Engineer: The target is the CdiI immunity protein domain-containing protein from Actinopolyspora.

Target sequence: MGKWEQFVADCERGYPYDREDYFNDRTFRGSIEDVLNAPVLQDFSEMVVFRTRVEIIDARFRPLLIPDVFPKFGEEEWWLRGLVRYARRKLVSEVWESFGVEIAEVE

Starting minibinder: SQTPPVAKKKLKKPKKILKKLAPLAPKEGAKVEKLIAKGERMVKDPNVTTFDLLVILGAIYKGIMDIYHALKKQGKVSPQTEKDYNAIFNPGN

Predicted complex (target, then binder):
């Protein structure tokens, strides 16, 4: 949970690390999806708080994304399918070089 | 409420089904065995939060589900193993 929230906070301020770090870090949300989709975990009372916290953090992240940049991912994998609209210089230059995608640079 | 005793109980069933699946997928089984061992250590650690436990449990169950479906696709899952798997992953059905 903390890693996903920290990643989202970094993205809100302008993601400061490189392409490899960005694409690795976004996979923290996949681990959360595994928890949300594990039927055997749903009877923990803590799952109510867990879902609510995830929903709050996701609501912060979704608006940061250009949707559907990577259409090879399914619609349910929205955190992989999209790309942040803005970042610091390193990610901006590297996503242009790697994918031909232009995103805004922030200071 | 006491989450560590419930989490410890949730580790027992994965261990049992993994004993049946791991011989048929030893590399993948070994990865899940390491996750279970990590979960067993985490249950005993007073600094580990319930949310940390939920994440490791999710990873364990995902790993077993992946092994099961790969083996089922290969025709390597006995009817008894399928019954045992469904008792854990599809209870009530």
């Amino acid at each position: 949970m903390g890693k996903w929230e920290q990643f989202v906070a970094d993205c809100e301020r302008g993601y400061p690390y490189d392409r490899e770090d960005y694409f690795n870090d976004r996979t923290f949300r996949g681990s959360i999806e595994d928890v949300l989709n594990a039927p055997v975990l749903q009877d923990f009372s803590e799952m109510v708080v867990f879902r609510t916290r995830v929903e709050i953090i996701d609501a912060r992240f979704r608006p940061l994304l250009i949707p559907d940049v990577f259409p090879k991912f399914g619609e349910e994998e929205w955190w992989l399918r999209g790309l942040v609209r803005y970042a610091r210089r390193k990610l901006v230059s590297e996503v242009w070089e790697s994918f031909g995608v232009e995103i805004a640079e922030v200071e | 409420s006491q989450t560590p005793p419930v989490a410890k109980k949730k580790l027992k069933k994965p261990k049992k089904i993994l004993k049946k699946l791991a011989p048929l997928a030893p590399k993948e089984g070994a990865k899940v065995e390491k996750l279970i061992a990590k979960g067993e250590r985490m249950v005993k650690d007073p600094n580990v939060t319930t949310f940390d436990l939920l994440v490791i449990l999710g990873a364990i169950y995902k790993g077993i589900m992946d092994i099961y479906h790969a083996l089922k696709k290969q025709g390597k899952v006995s009817p008894q193993t399928e019954k045992d798997y469904n008792a854990i992953f599809n209870p009530g059905n």

Analyst: All structures and outcomes here are computed predictions, not measurements.

Engineer: How would you characterise the impact of the binder mutation S1T on the bound state?

Analyst: It is predicted to be essentially unaltered. Threonine adds a methyl group to the first residue of the opening loop, and neither version can be placed reliably on the target. The starting design remains the template, the best design so far, on which each variant is built.

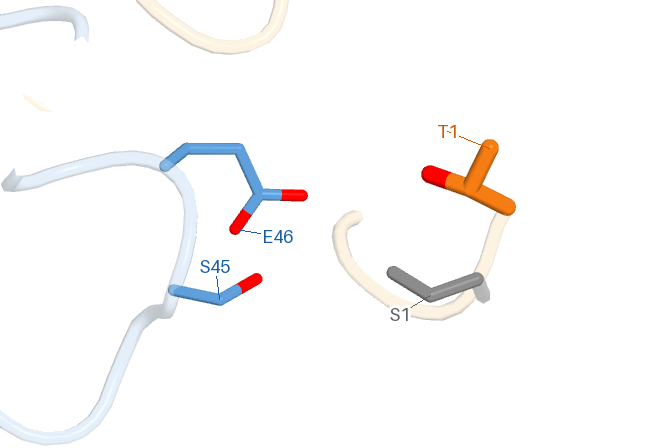
S1T is shown with the old side chain in gray, the new one in orange, and target residues S45 and E46 in blue. Each close-up shows one of several predicted models, with close polar atoms joined by dashes; the description keeps to bonds found in a majority of the models.

Engineer: Assume L57H were introduced. Is binding predicted to drop?

Analyst: No, it's predicted to rise. The binder now takes up a defined position, with this helix 3 histidine against the target's L41. That contact alone doesn't explain why a polar ring does better than leucine. L57H joins the template.

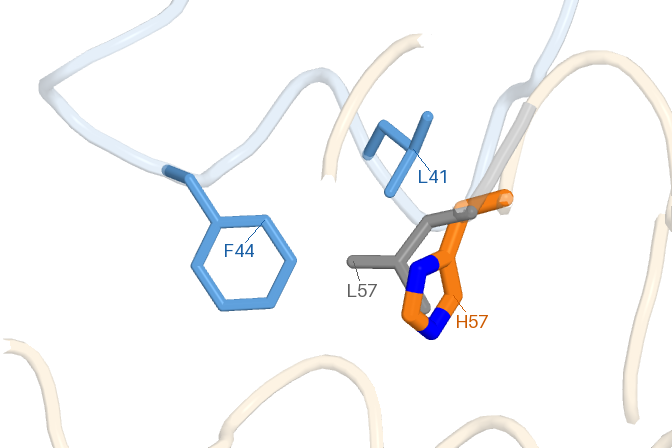
L57H is shown with target residues L41 and F44.

Engineer: If we make T50R+F51E, do we lose affinity?

Analyst: Yes, predicted affinity falls sharply. In the template's helix 3, T50 rests against target E46, while F51 meets target M1, F50 and R53. The variant has no dependable placement. Putting a charge beside methionine and phenylalanine may be costly, but this pair alone can't apportion the blame. Neither mutation is kept.

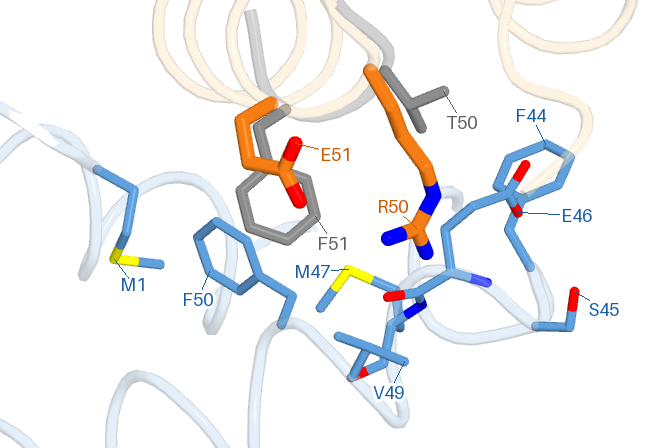
T50R+F51E is laid onto the template's pose, near target residues M1, E46 and F50.

Engineer: I'm worried H57M+I88M might wreck binding. Should I be?

Analyst: Yes, binding is predicted to worsen greatly. The binder's H57 lies against target L41, and its I88, in helix 4, only grazes target V40. With flexible methionines at both sites, the binding arrangement becomes uncertain. Either change could be responsible, and both are dropped.

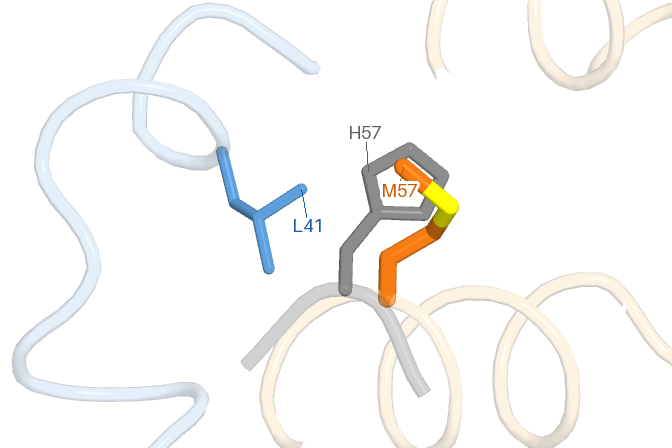
H57M is shown with target residue L41.

Engineer: Would T50R alone disrupt binding?

Analyst: Yes, modelled binding is disrupted, so threonine stays. Arginine might seem a natural partner for target E46, which the threonine touches, yet the binder loses its defined position. Perhaps the site needs a compact side chain. The loss is smaller than with T50R+F51E, suggesting that F51E adds harm there.

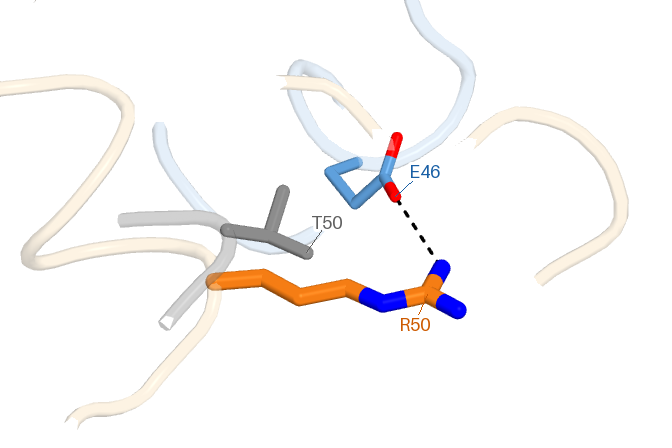
T50R is shown with target residue E46.

Engineer: Is the V6E variant better, worse, or the same as the template for binding?

Analyst: Worse, by prediction. V6, in the binder's helix 1, leans on target F44, and with glutamate no clear complex emerges. A carboxylate is probably a poor substitute for a nonpolar group beside that aromatic ring. Valine stays.

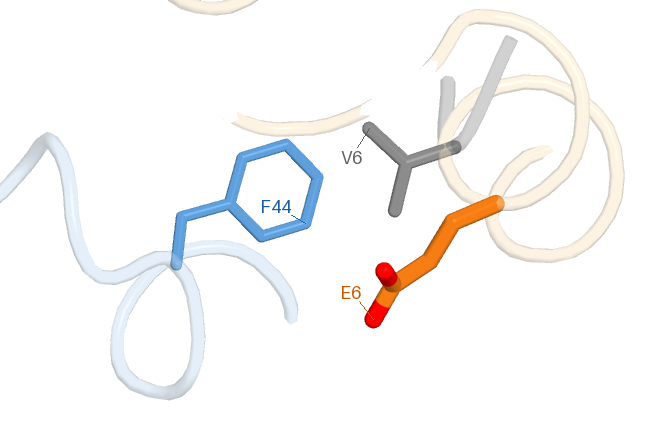
V6E is shown with target residue F44.

Engineer: What impact does K62L have on the bound state?

Analyst: It is predicted to be strongly destabilised. K62, in the binder's helix 3, lies against target D34, whereas the leucine variant can't be placed with confidence. Lysine's positive charge plausibly complements the aspartate in a way leucine cannot. The template keeps lysine.

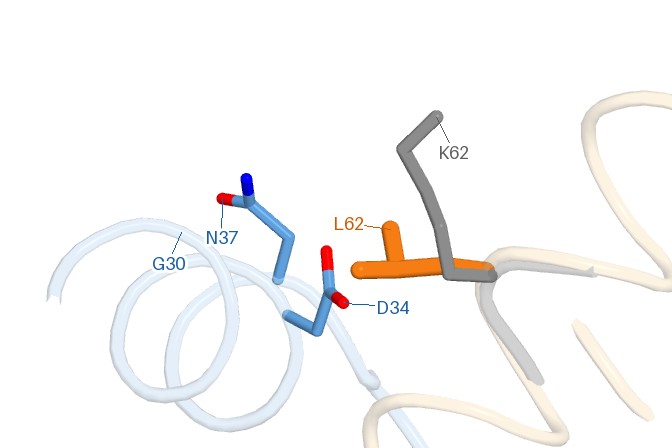
K62L is laid onto the template's pose, with target residues G30, D34 and N37.

Engineer: Suppose L54I were introduced. Is binding predicted to drop?

Analyst: Yes, it's predicted to drop steeply. From helix 3, the binder's L54 nestles among target V35, L41, M47 and F50. Isoleucine is just as large and also hydrophobic, yet it leaves the docking unresolved. Its branch lies closer to the backbone, so shape seems to matter. Leucine stays.

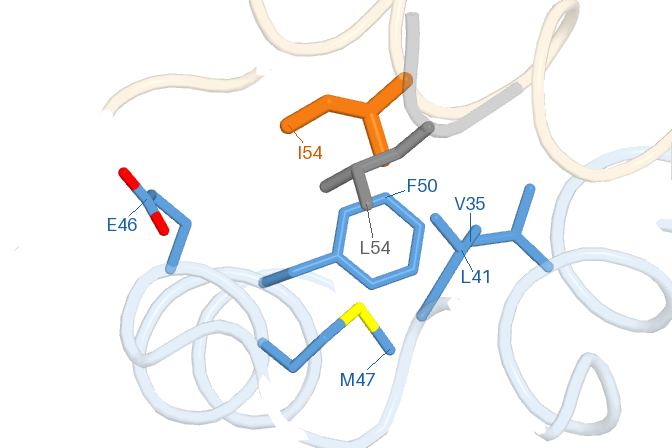
L54I is shown with target residues V35, L41, M47 and F50.

Engineer: If we make L54V, do we lose affinity?

Analyst: Yes, computed affinity falls a long way, and the mutation is discarded. Again there is no trustworthy placement. Valine branches like isoleucine and is shorter, so it probably can't reach into the target's hydrophobic patch as leucine does.

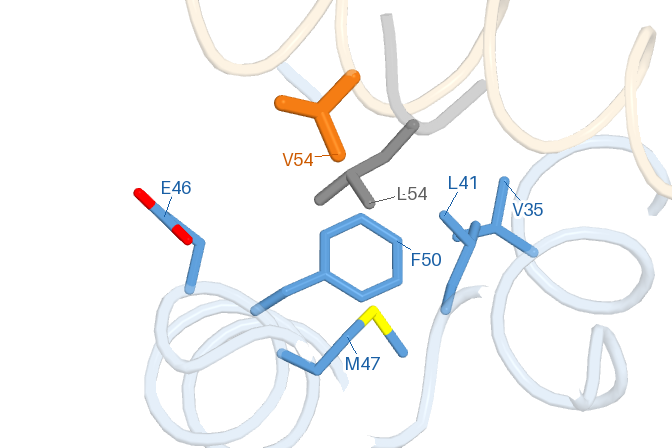
L54V is shown with target residues V35, L41, M47 and F50.

Engineer: Should I worry that T3R might wreck binding?

Analyst: No, it seems to leave predicted binding alone. T3, in the binder's opening loop, has no lasting contact with the target. Arginine lies along target D43, F44 and S45 and hydrogen-bonds to the backbone of D43. The cost of ordering a flexible side chain may offset those contacts. T3R isn't carried forward.

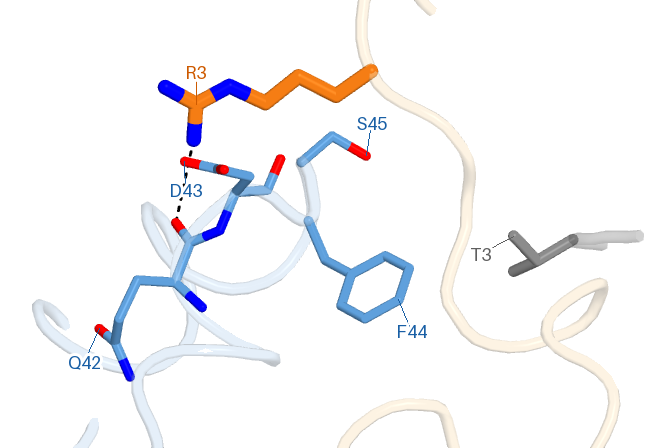
T3R is shown with target residues D43, F44 and S45, the old binder laid onto the new pose.

Engineer: Would K10I disrupt binding to the target?

Analyst: Yes, severe disruption is predicted, so lysine stays. K10, in the binder's helix 1, makes no consistent target contact in this template, yet isoleucine leaves the binder's position in doubt. The contacts don't explain this result.

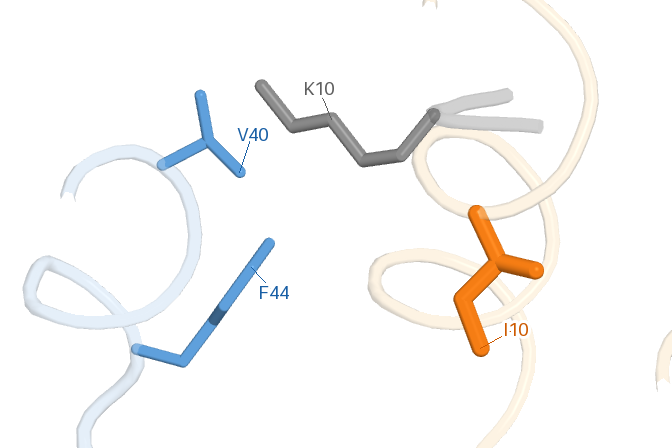
K10I is laid onto the template's pose, with target residues V40 and F44.

Engineer: Is F51L+L54F better, worse, or the same as the template for binding?

Analyst: Far worse, in the prediction. Binder position 51 gives up the ring that meets target M1, F50 and R53, while position 54 gains one where leucine sits in the hydrophobic patch. No convincing complex results. Aromatic bulk apparently can't just be moved between these sites, though the two effects aren't separable. Neither is kept.

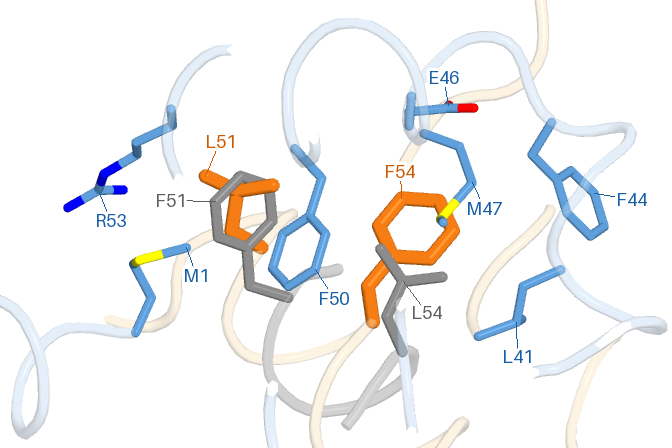
F51L+L54F is shown with target residues M1, L41, M47, F50 and R53.

Engineer: How would you characterise the impact of F51Y on the bound state?

Analyst: Its predicted stability is about the same. Tyrosine retains the contacts with target M1 and F50, loses R53, and adds a hydrogen bond to the backbone of M1. The shared aromatic ring seems to matter more than the hydroxyl. The template keeps phenylalanine.

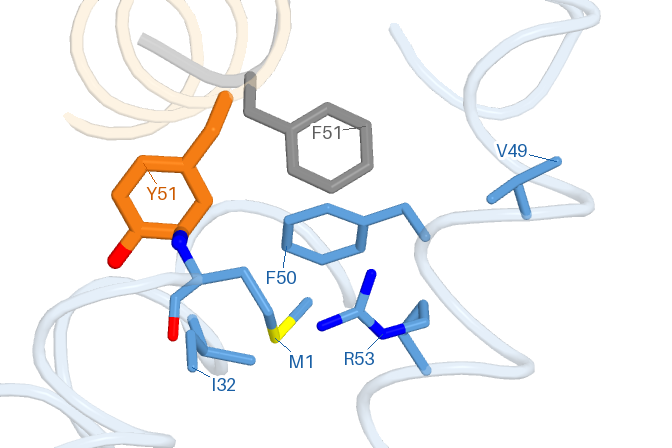
F51Y is shown with target residues M1, F50 and R53.

Engineer: Assume V55F were introduced. Is binding predicted to drop?

Analyst: No, it's predicted to rise substantially. V55, in the binder's helix 3, touches only target V35. Phenylalanine keeps that contact and reaches target M1, S31, I32 and F50, probably covering a largely nonpolar surface that valine leaves open. Binder K9 also picks up target V40. V55F joins L57H in the template.

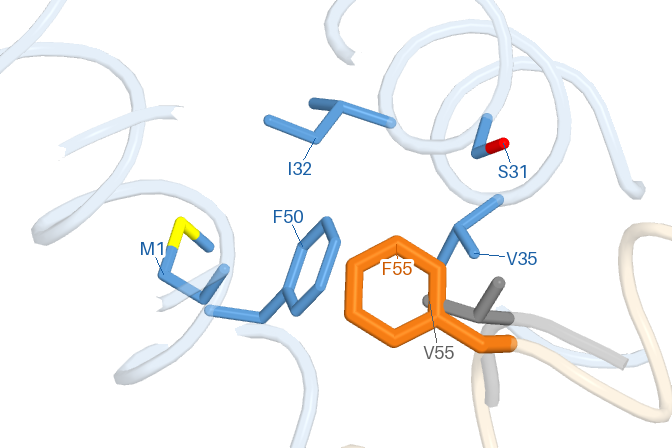
V55F is shown with target residues M1, S31, I32, V35 and F50.

Engineer: If we make Q2L, do we lose affinity?

Analyst: No, we're predicted to gain it. Q2, in the binder's opening loop, has no stable partner on the target. Leucine settles against target F44, a plausible hydrophobic match, and forms a backbone hydrogen bond to target E46, while binder V6 loses its own. Contacts with target V40 and F44 also pass from binder K9 to K10, so the gain may partly reflect that rearrangement. Q2L is carried forward.

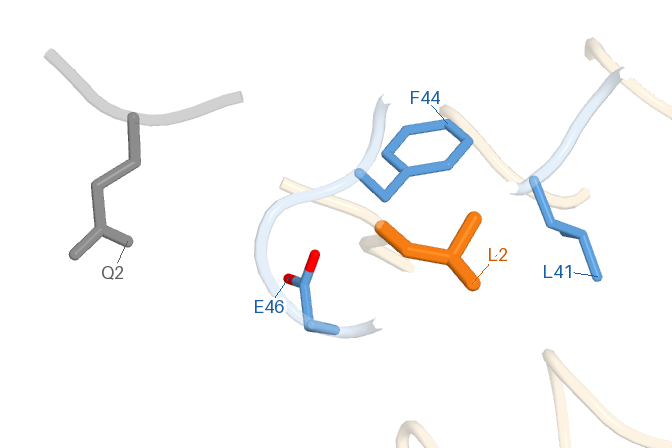
Q2L is shown with target residues L41, F44 and E46, the old binder laid onto the new pose.

Engineer: I'm worried H57L+Y61S might wreck binding. Should I be?

Analyst: No, it's expected to enhance it. In helix 3, position 57 returns to leucine and still touches target L41. At position 61, tyrosine's contact with target V40 gives way to serine's with A38. Binder M65 gains target P39, while binder K10 loses target V40 and binder L54 loses target V35.

The smaller serine may let the helix sit differently, but neither mutation is isolated here. Histidine at 57 is evidently dispensable in this setting. Both mutations enter the template.

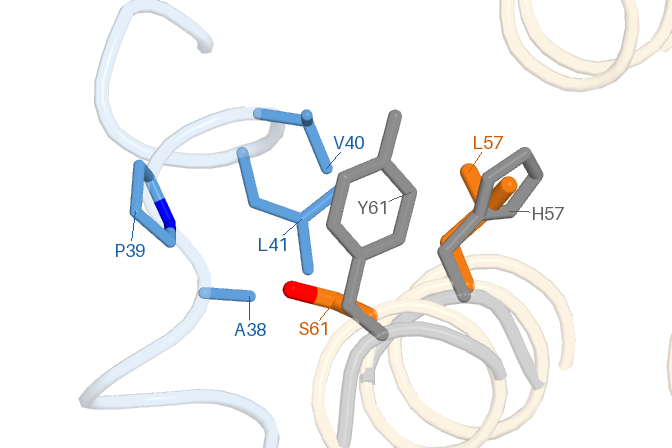
H57L+Y61S is shown with target residues A38, P39, V40 and L41.

Engineer: Would F51V+G58Y disrupt binding?

Analyst: Yes, modelled binding is badly disrupted. Valine at binder position 51 holds on to target F50 but loses M1. G58, also in helix 3, only brushes target D34, V35, A38 and L41, whereas tyrosine presses against the first three. Binder V6, S61 and K62 lose their respective contacts with target F44, A38 and D34. Tyrosine may wedge the surfaces apart, though losing the ring at 51 could also matter. Neither is kept.

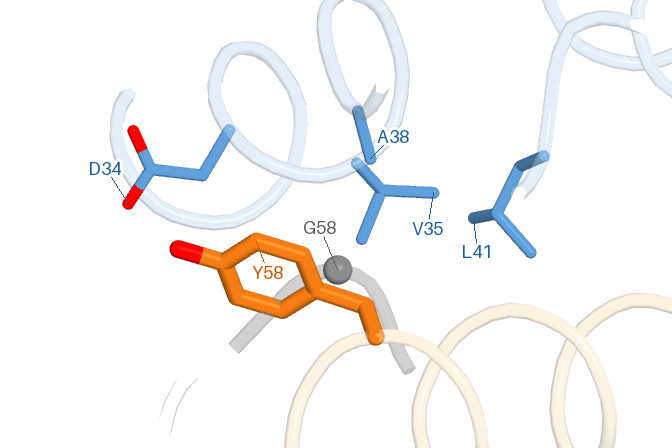
G58Y is shown with target residues D34, V35, A38 and L41.

Engineer: Which design is best overall?

Analyst: The one carrying Q2L+V55F+Y61S, with position 57 back at its original leucine. It is predicted to bind far better than the start, with a confidently modelled interface.

Final sequence: SLTPPVAKKKLKKPKKILKKLAPLAPKEGAKVEKLIAKGERMVKDPNVTTFDLLFILGAISKGIMDIYHALKKQGKVSPQTEKDYNAIFNPGN

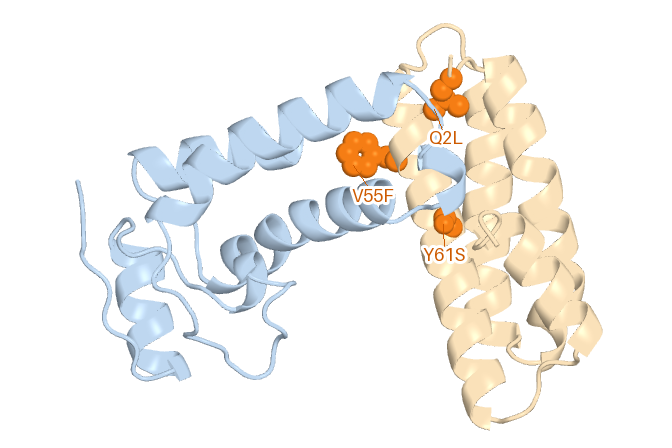
The whole final complex is shown with the target in pale blue, the binder in pale orange, and side chains that differ from the start as orange spheres.

Engineer: What does this target want from a binder?

Analyst: The predictions favor a closely fitted hydrophobic face on helix 3. That means phenylalanine or tyrosine at binder position 51 against target M1 and F50, leucine at 54 against target L41, M47 and F50, and phenylalanine at 55 across target M1, S31, I32, V35 and F50. Around this core, they favor threonine at 50 beside target E46, lysine at 62 beside target D34, and leucine at 57 together with serine at 61. Binder M65 and helix 4's F89 both meet target P39.

Target F44 offers a second foothold, where the predictions favor the binder's nonpolar L2 and V6, accompanied by K10.

They disfavor isoleucine or valine at binder position 54, glutamate at 6, arginine at 50, and the aliphatic replacements tried for K10 and K62. Losing the ring at 51 or adding bulk at 58 also looks risky, although that evidence comes only from paired mutations.